User: The target is a DUF4440 domain-containing protein from Donghicola, possibly just one domain of it.

Target sequence: MSIEDDRWRDEIEFWLSPSSFCKLRVAKDAVMVLPQARGIVHGADVLSVLGDADRWDQVSFSDEISLEHGDCFVLAYEARAEAEGRVYRALCSSTYCRSGDRWQMIAHHRNALD

Starting minibinder: MRYTLEVRVRPEGKHPRAVAMAKNLTLEEAERFAREIREELPEHLPEGDYTVEFDLYEDDPDRPLVVLRASFPLTIRRR

A model of the two together, with the target as the first chain:
Amino acid sequence: MSIEDDRWRDEIEFWLSPSSFCKLRVAKDAVMVLPQARGIVHGADVLSVLGDADRWDQVSFSDEISLEHGDCFVLAYEARAEAEGRVYRALCSSTYCRSGDRWQMIAHHRNALD
Amino acid sequence: MRYTLEVRVRPEGKHPRAVAMAKNLTLEEAERFAREIREELPEHLPEGDYTVEFDLYEDDPDRPLVVLRASFPLTIRRR
Repeated sequence: MSIEDDRWRDEIEFWLSPSSFCKLRVAKDAVMVLPQARGIVHGADVLSVLGDADRWDQVSFSDEISLEHGDCFVLAYEARAEAEGRVYRALCSSTYCRSGDRWQMIAHHRNALD
Repeated sequence: MRYTLEVRVRPEGKHPRAVAMAKNLTLEEAERFAREIREELPEHLPEGDYTVEFDLYEDDPDRPLVVLRASFPLTIRRR
């Protein structure tokens, strides 16, 4: 599997299992920009800002763009996520950086579409 | 039995990438999800030649087993 494929699978896991993803795959110094009352989140708060109530049952991505630059990998996409009859759409980006033998998310942005 | 459906897109000459996933599906729900993705993909892909890959596997947290793999070509031309 390629580095790009692994990052897109990481991004899917972020949407489908955000609580565990944030604890295991998000860097402690990461920054997230999330819609509505959550806003800009950084520091230790990024590890717990998304819990089990924020998980989705399915997600699809469109308009995908990826960029590899040094030890970092940037994803940009439109997401469509669904759970229990709820539908959510957003324009998103995420940045992953390699630290040793693992990749961690260091930035994420969701701009909700309504 | 519950299933997971993963959808990947392989641009010609490049590695595939995951573009969609749905978990906890019955077979009927998996067929519907696959149909919806297949109908939507052409509207969102840039011009080019692709192979679209579908993997259906049983929801087994320890040992997921691929029970069906399907693929089809998709050509996108914009004018």

Reply: Every structure and binding outcome here is a prediction from a modeled interface, not a measurement.

User: The first candidate is E6R+A20V. How does it fare?

Reply: Predicted affinity falls sharply. In the starting binder, Glu6 on the first strand forms a salt bridge with target Arg9, and Ala20 on the second rests against target Ser60. The candidate has no reliable pose. Charge repulsion or crowding could be responsible, but the pair does not separate them.

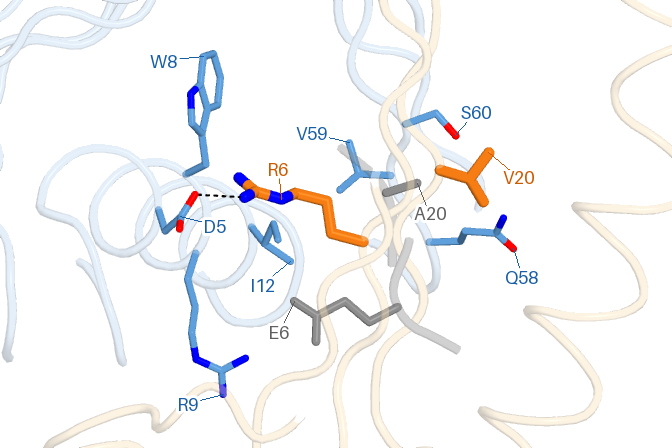
E6R+A20V near target Arg9 and Ser60, with old side chains gray, new ones orange and target residues blue. Only one of the repeated predictions is pictured each time, with dashes for its possible hydrogen bonds; the text counts only contacts that most of the models share.

User: What about R17H?

Reply: Predicted affinity holds about level, so the incumbent stays. Arg17, on the binder's second strand, lies against target Trp8 and pairs with target Glu64. Histidine keeps only the Trp8 contact, suggesting that the salt bridge is dispensable.

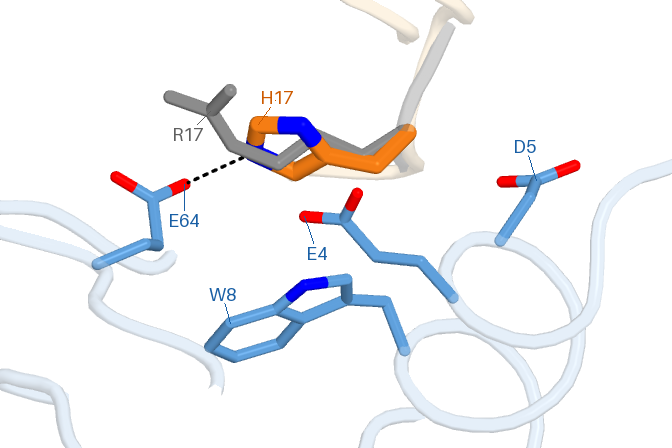
R17H with target Trp8 and Glu64.

User: And F33Y, in the binder's first helix?

Reply: It underperforms in silico. Phe33 packs against target Gln58, whereas tyrosine leaves the placement uncertain. The added hydroxyl may be hard to accommodate there.

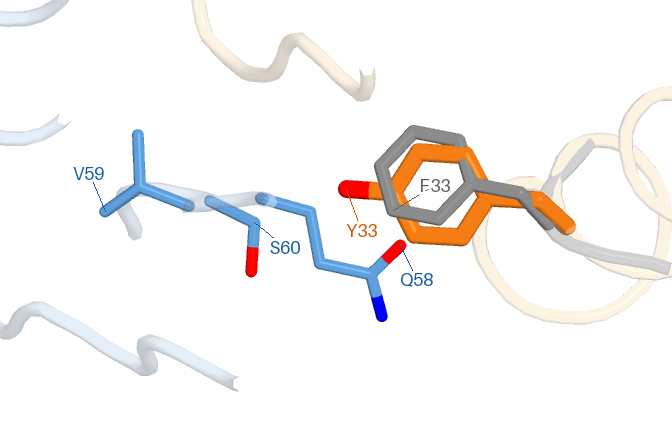
F33Y with target Gln58, Val59 and Ser60.

User: What does R17A+A22I do?

Reply: It is a far poorer predicted binder, with no dependable pose. Alanine removes the side chain that reached target Trp8 and Glu64, while isoleucine adds branched bulk where the binder's second strand meets target Gln58. Either could contribute.

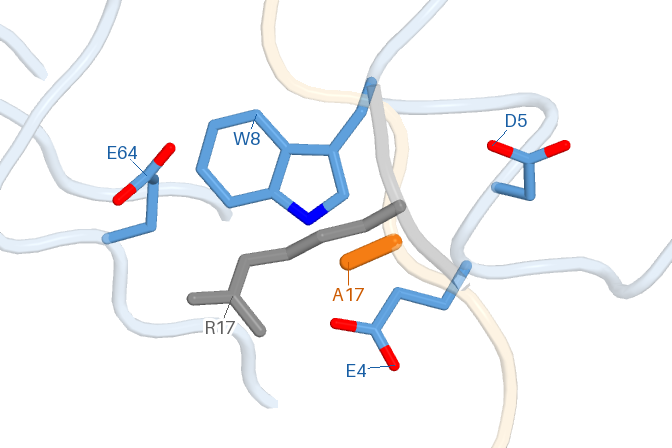
R17A, overlaid on the earlier design's pose, with target Trp8 and Glu64.

User: How about R38Y?

Reply: Predicted affinity rises, and this becomes the incumbent. Neither arginine nor tyrosine at this position in the binder's first helix makes a lasting contact with the target, so the contacts do not explain the gain.

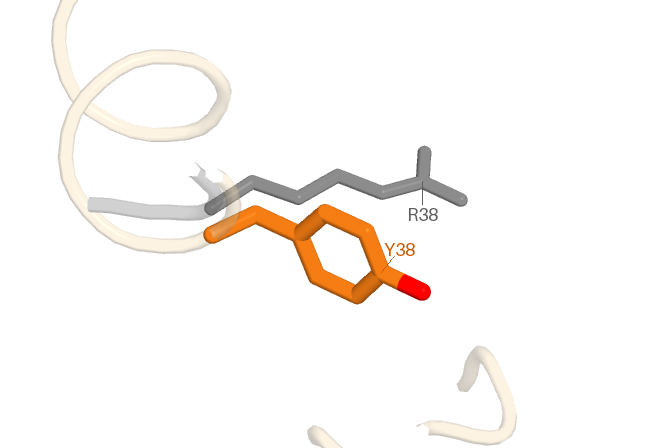
R38Y, with no target residue near enough to be drawn.

User: Next is R17K+A20S.

Reply: Predicted affinity decreases steeply, and no convincing pose emerges. Lysine keeps the positive charge but lacks the flat guanidinium group of the arginine that lay on target Trp8. Serine adds a hydroxyl where alanine's methyl met target Ser60. Their effects cannot be told apart.

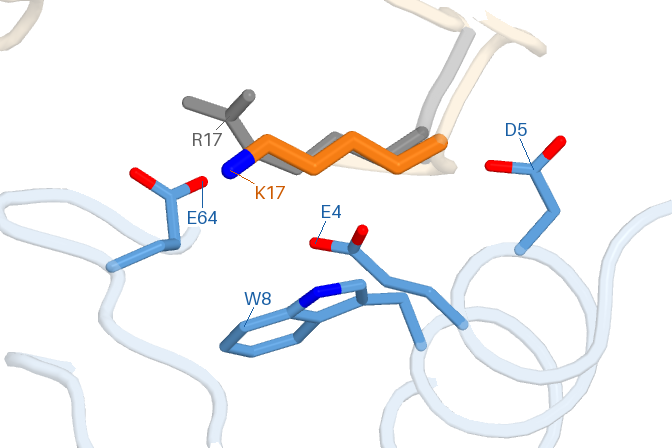
R17K with target Trp8 and Glu64.

User: What happens with A20K alone?

Reply: It is far inferior by the score. Ala20's fit against target Ser60 gives way to an unresolved pose. Its binder neighbors, Val19 and Met21, form backbone hydrogen bonds with target Phe61 and Val59, so a long, charged side chain may disturb this strand pairing.

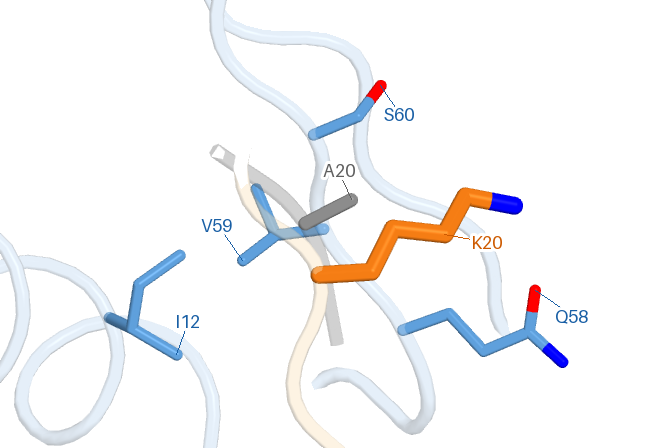
A20K with target Gln58, Val59 and Ser60.

User: And A20Y?

Reply: This candidate underperforms badly in silico, also without a credible pose. Since a neutral ring does no good where the methyl touched target Ser60, size seems a likelier problem than charge.

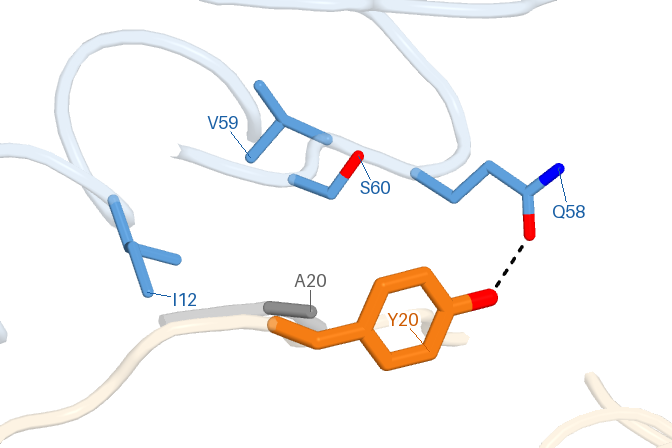
A20Y with target Gln58, Val59 and Ser60.

User: How does R17V compare?

Reply: Predicted affinity falls. Valine keeps the contact with target Trp8, adds one with target Glu4 and loses the Glu64 salt bridge, while binder Ala18 gains a backbone hydrogen bond to target Asp5. Histidine gave up the same salt bridge harmlessly, so perhaps a flat group suits Trp8 better than a branched one.

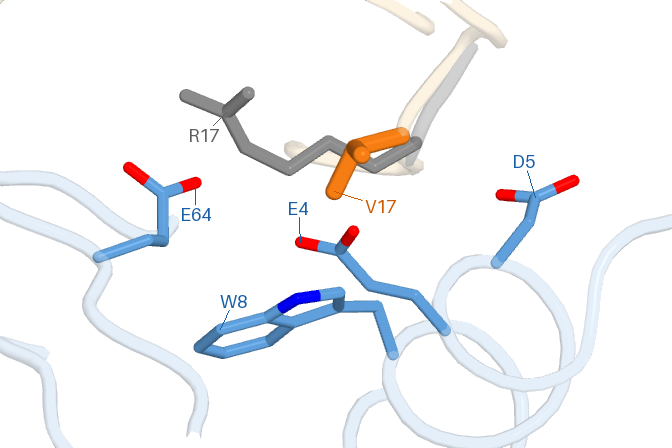
R17V with target Glu4, Asp5, Trp8 and Glu64.

User: What about P16K+A20L?

Reply: It is a much poorer predicted binder and cannot be placed with confidence. Pro16, in a binder loop, only grazes target Asp5, though its rigidity may matter. Leucine again enlarges the residue facing target Ser60, which could be enough, but neither change is isolated.

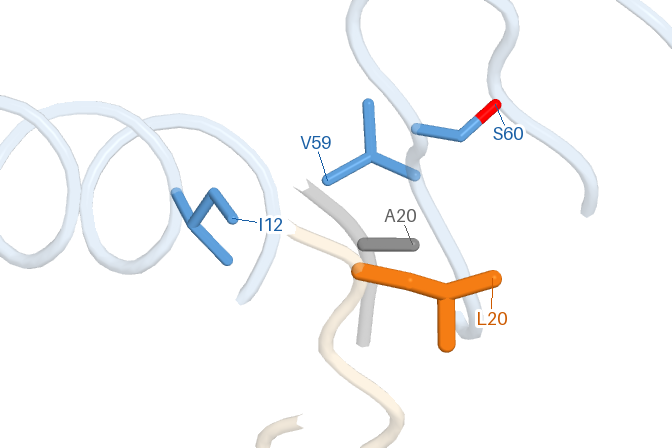
A20L with target Ile12, Val59 and Ser60.

User: And A20W+M21H?

Reply: Predicted affinity decreases greatly, with no trustworthy pose. Tryptophan puts a very large ring where alanine met target Ser60. Histidine replaces binder Met21, whose flexible, nonpolar side chain covered target Ile12 and Leu16. Crowding and lost hydrophobic packing are both plausible.

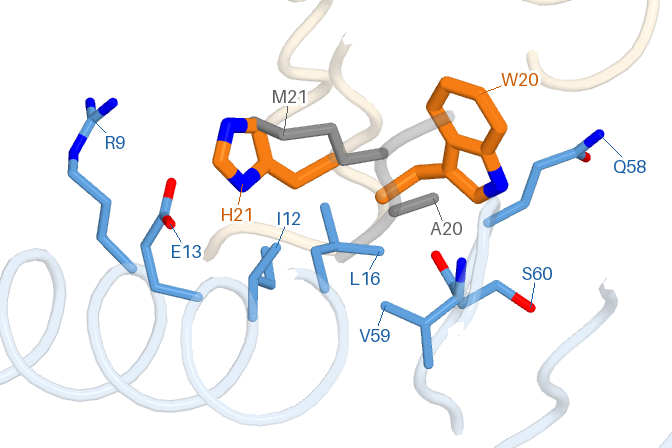
A20W+M21H with target Ile12, Leu16, Val59 and Ser60.

User: What comes of A18V+K23R, both on the binder's second strand?

Reply: It outperforms the incumbent in silico and replaces it. Ala18 only brushed the target, whereas Val18 packs against target Trp8, Arg9 and Ile12 and makes a backbone hydrogen bond to Asp5. Arg23 keeps lysine's packing on target Leu16 and backbone bond with Asp57, adding a hydrogen bond to Ser17 and a salt bridge with Glu13.

The Asp5 and Glu13 contacts were also present in the starting design, so they are recovered rather than new. Fuller packing and arginine's reach may both help, and neither change earns sole credit.

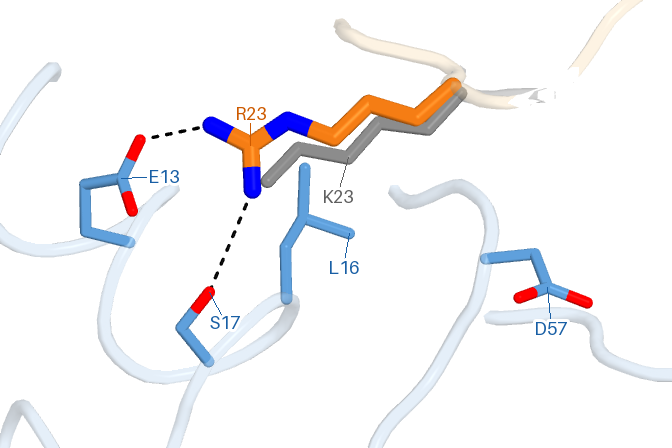
K23R with target Glu13, Leu16, Ser17 and Asp57.

User: How does F33H do?

Reply: Predicted affinity decreases. Histidine trades phenylalanine's packing against target Gln58 for a hydrogen bond to it. With the tyrosine result, this suggests that the site prefers a nonpolar ring.

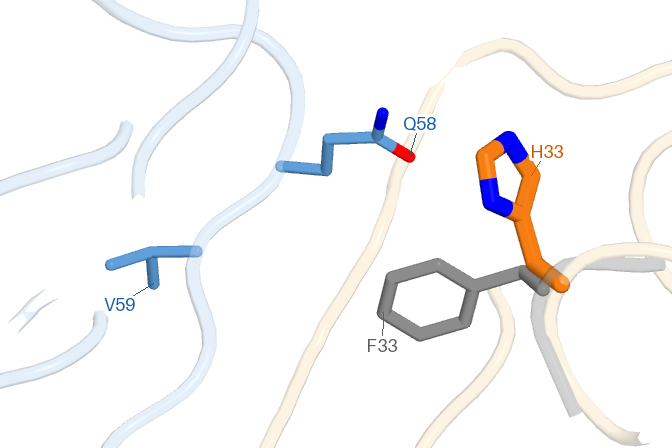
F33H with target Gln58 and Val59.

User: What about A22G?

Reply: This is a better predicted binder and the new incumbent. Alanine packed against target Gln58, while glycine only skims Asp57 and Gln58. Binder Phe33 now also reaches target Ser60, although binder Arg23 loses its hydrogen bond to target Ser17. Removing the methyl may let the helix settle closer.

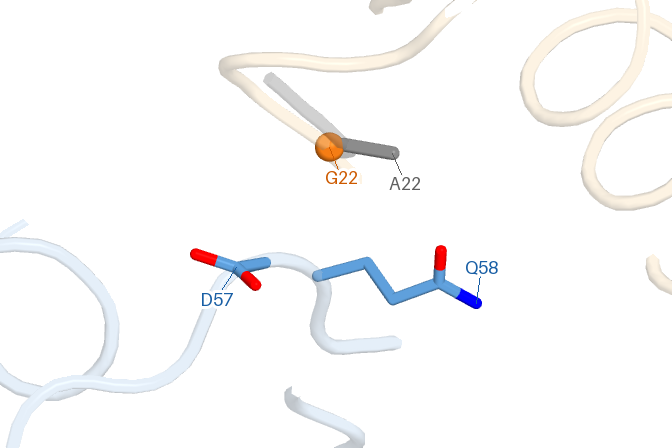
A22G with target Asp57 and Gln58.

User: And E6R+V18L?

Reply: Predicted affinity falls a long way. Arg6 loses glutamate's salt bridge with target Arg9 and finds no stable partner. Leu18 still touches target Arg9 and Ile12, but loses the Trp8 packing and the backbone bond to Asp5. Binder His15 also leaves target Ser2, and binder Arg8 no longer sits near the like-charged target Arg9. This end of the interface appears to loosen, through either change or both.

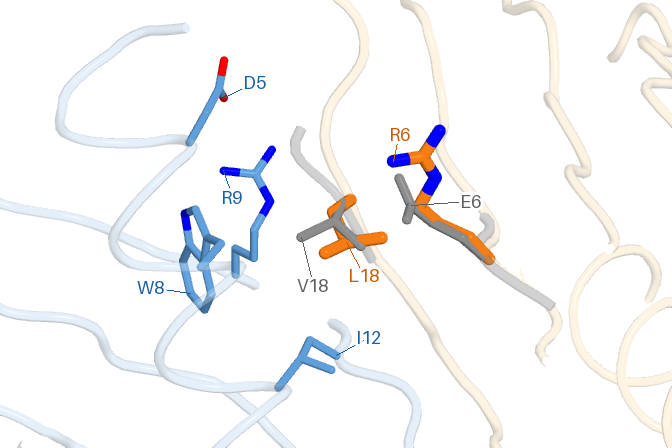
E6R+V18L with target Asp5, Trp8, Arg9 and Ile12.

User: What does V18W+R23K give?

Reply: By the score it is far inferior, and its pose is indeterminate. Tryptophan may be too big for valine's place against target Trp8, Arg9 and Ile12. Lysine was compatible with binding in earlier models, even pairing with target Glu13, so tryptophan is the likelier cause, though it is not tested alone.

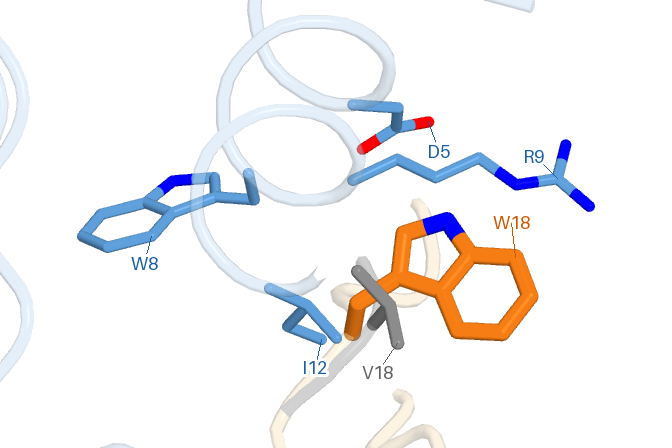
V18W with target Asp5, Trp8, Arg9 and Ile12.

User: How about E40Q?

Reply: Predicted affinity is essentially unchanged, and the incumbent stays. Neither glutamate nor glutamine at this spot in the binder's first helix holds a contact with the target, so the charge seems to matter little.

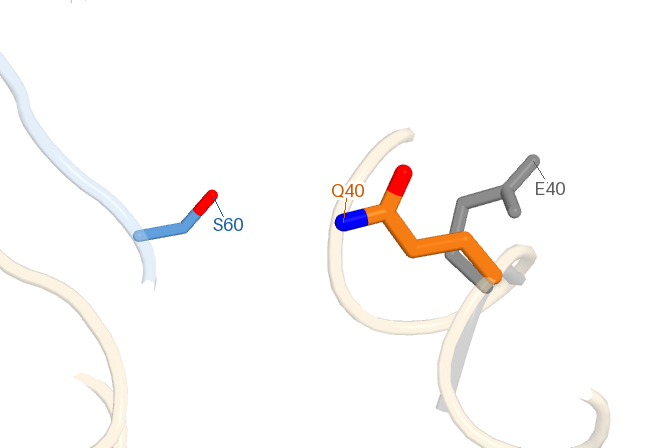
E40Q with target Ser60.

User: And F33G+E36K, in the same helix?

Reply: The candidate underperforms in silico. Glycine gives up the ring's packing on target Gln58 and Ser60, retaining only a faint touch on Gln58, which binder Leu25 now packs against. Glu36 had slight contact with target Arg80, and lysine puts a like charge beside it. Lost packing and repulsion may each contribute.

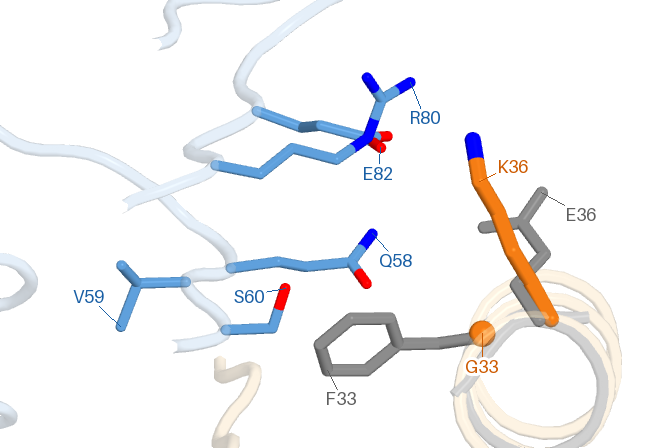
F33G+E36K with target Gln58, Ser60 and Arg80.

User: Which design is best overall, and what does this target want?

Reply: The best carries A18V+A22G+K23R+R38Y. It is a far better predicted binder than the starting design, with a confidently modeled interface.

Final sequence: MRYTLEVRVRPEGKHPRVVAMGRNLTLEEAERFAREIYEELPEHLPEGDYTVEFDLYEDDPDRPLVVLRASFPLTIRRR

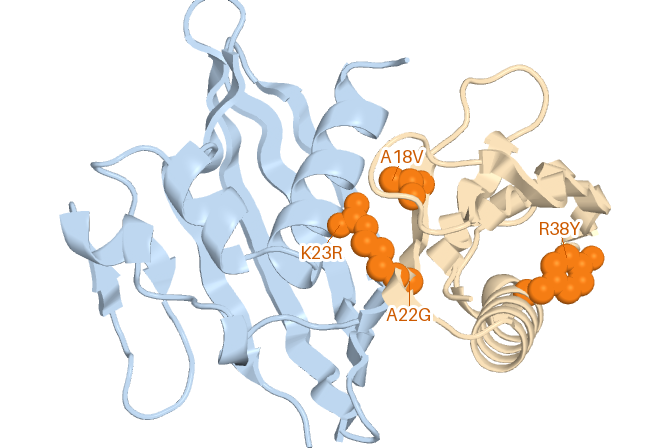
The whole final complex, with the target pale blue, the binder pale orange and side chains that differ from the start as orange spheres.

The predictions favor a binder strand that pairs with the target's backbone, joining binder Val19, Met21 and Arg23 to target Phe61, Val59 and Asp57. They favor small residues in between: alanine at 20, facing target Ser60, and glycine at 22, beside target Gln58.

Against the target's helical residues, the favored design places a compact valine at 18 on Trp8, Arg9 and Ile12, a nonpolar methionine at 21 on Ile12 and Leu16, and arginine at 23 by Glu13, though none of these is tested singly. Binder position 17 does best with a flat group, arginine or histidine, on target Trp8, and binder Glu6 complements target Arg9. From the binder's helix, Phe33 covers target Gln58 and Ser60, and His44 meets target Ser62 and Asp63. Binder Tyr38 helps for reasons the contacts do not reveal.

The predictions disfavor enlarging binder position 20, valine at 17 and polar rings at 33. On the weaker evidence of paired changes, they also argue against bulk at 18 or 22, and against positive charge at 6 or 36, near target Arg9 and Arg80.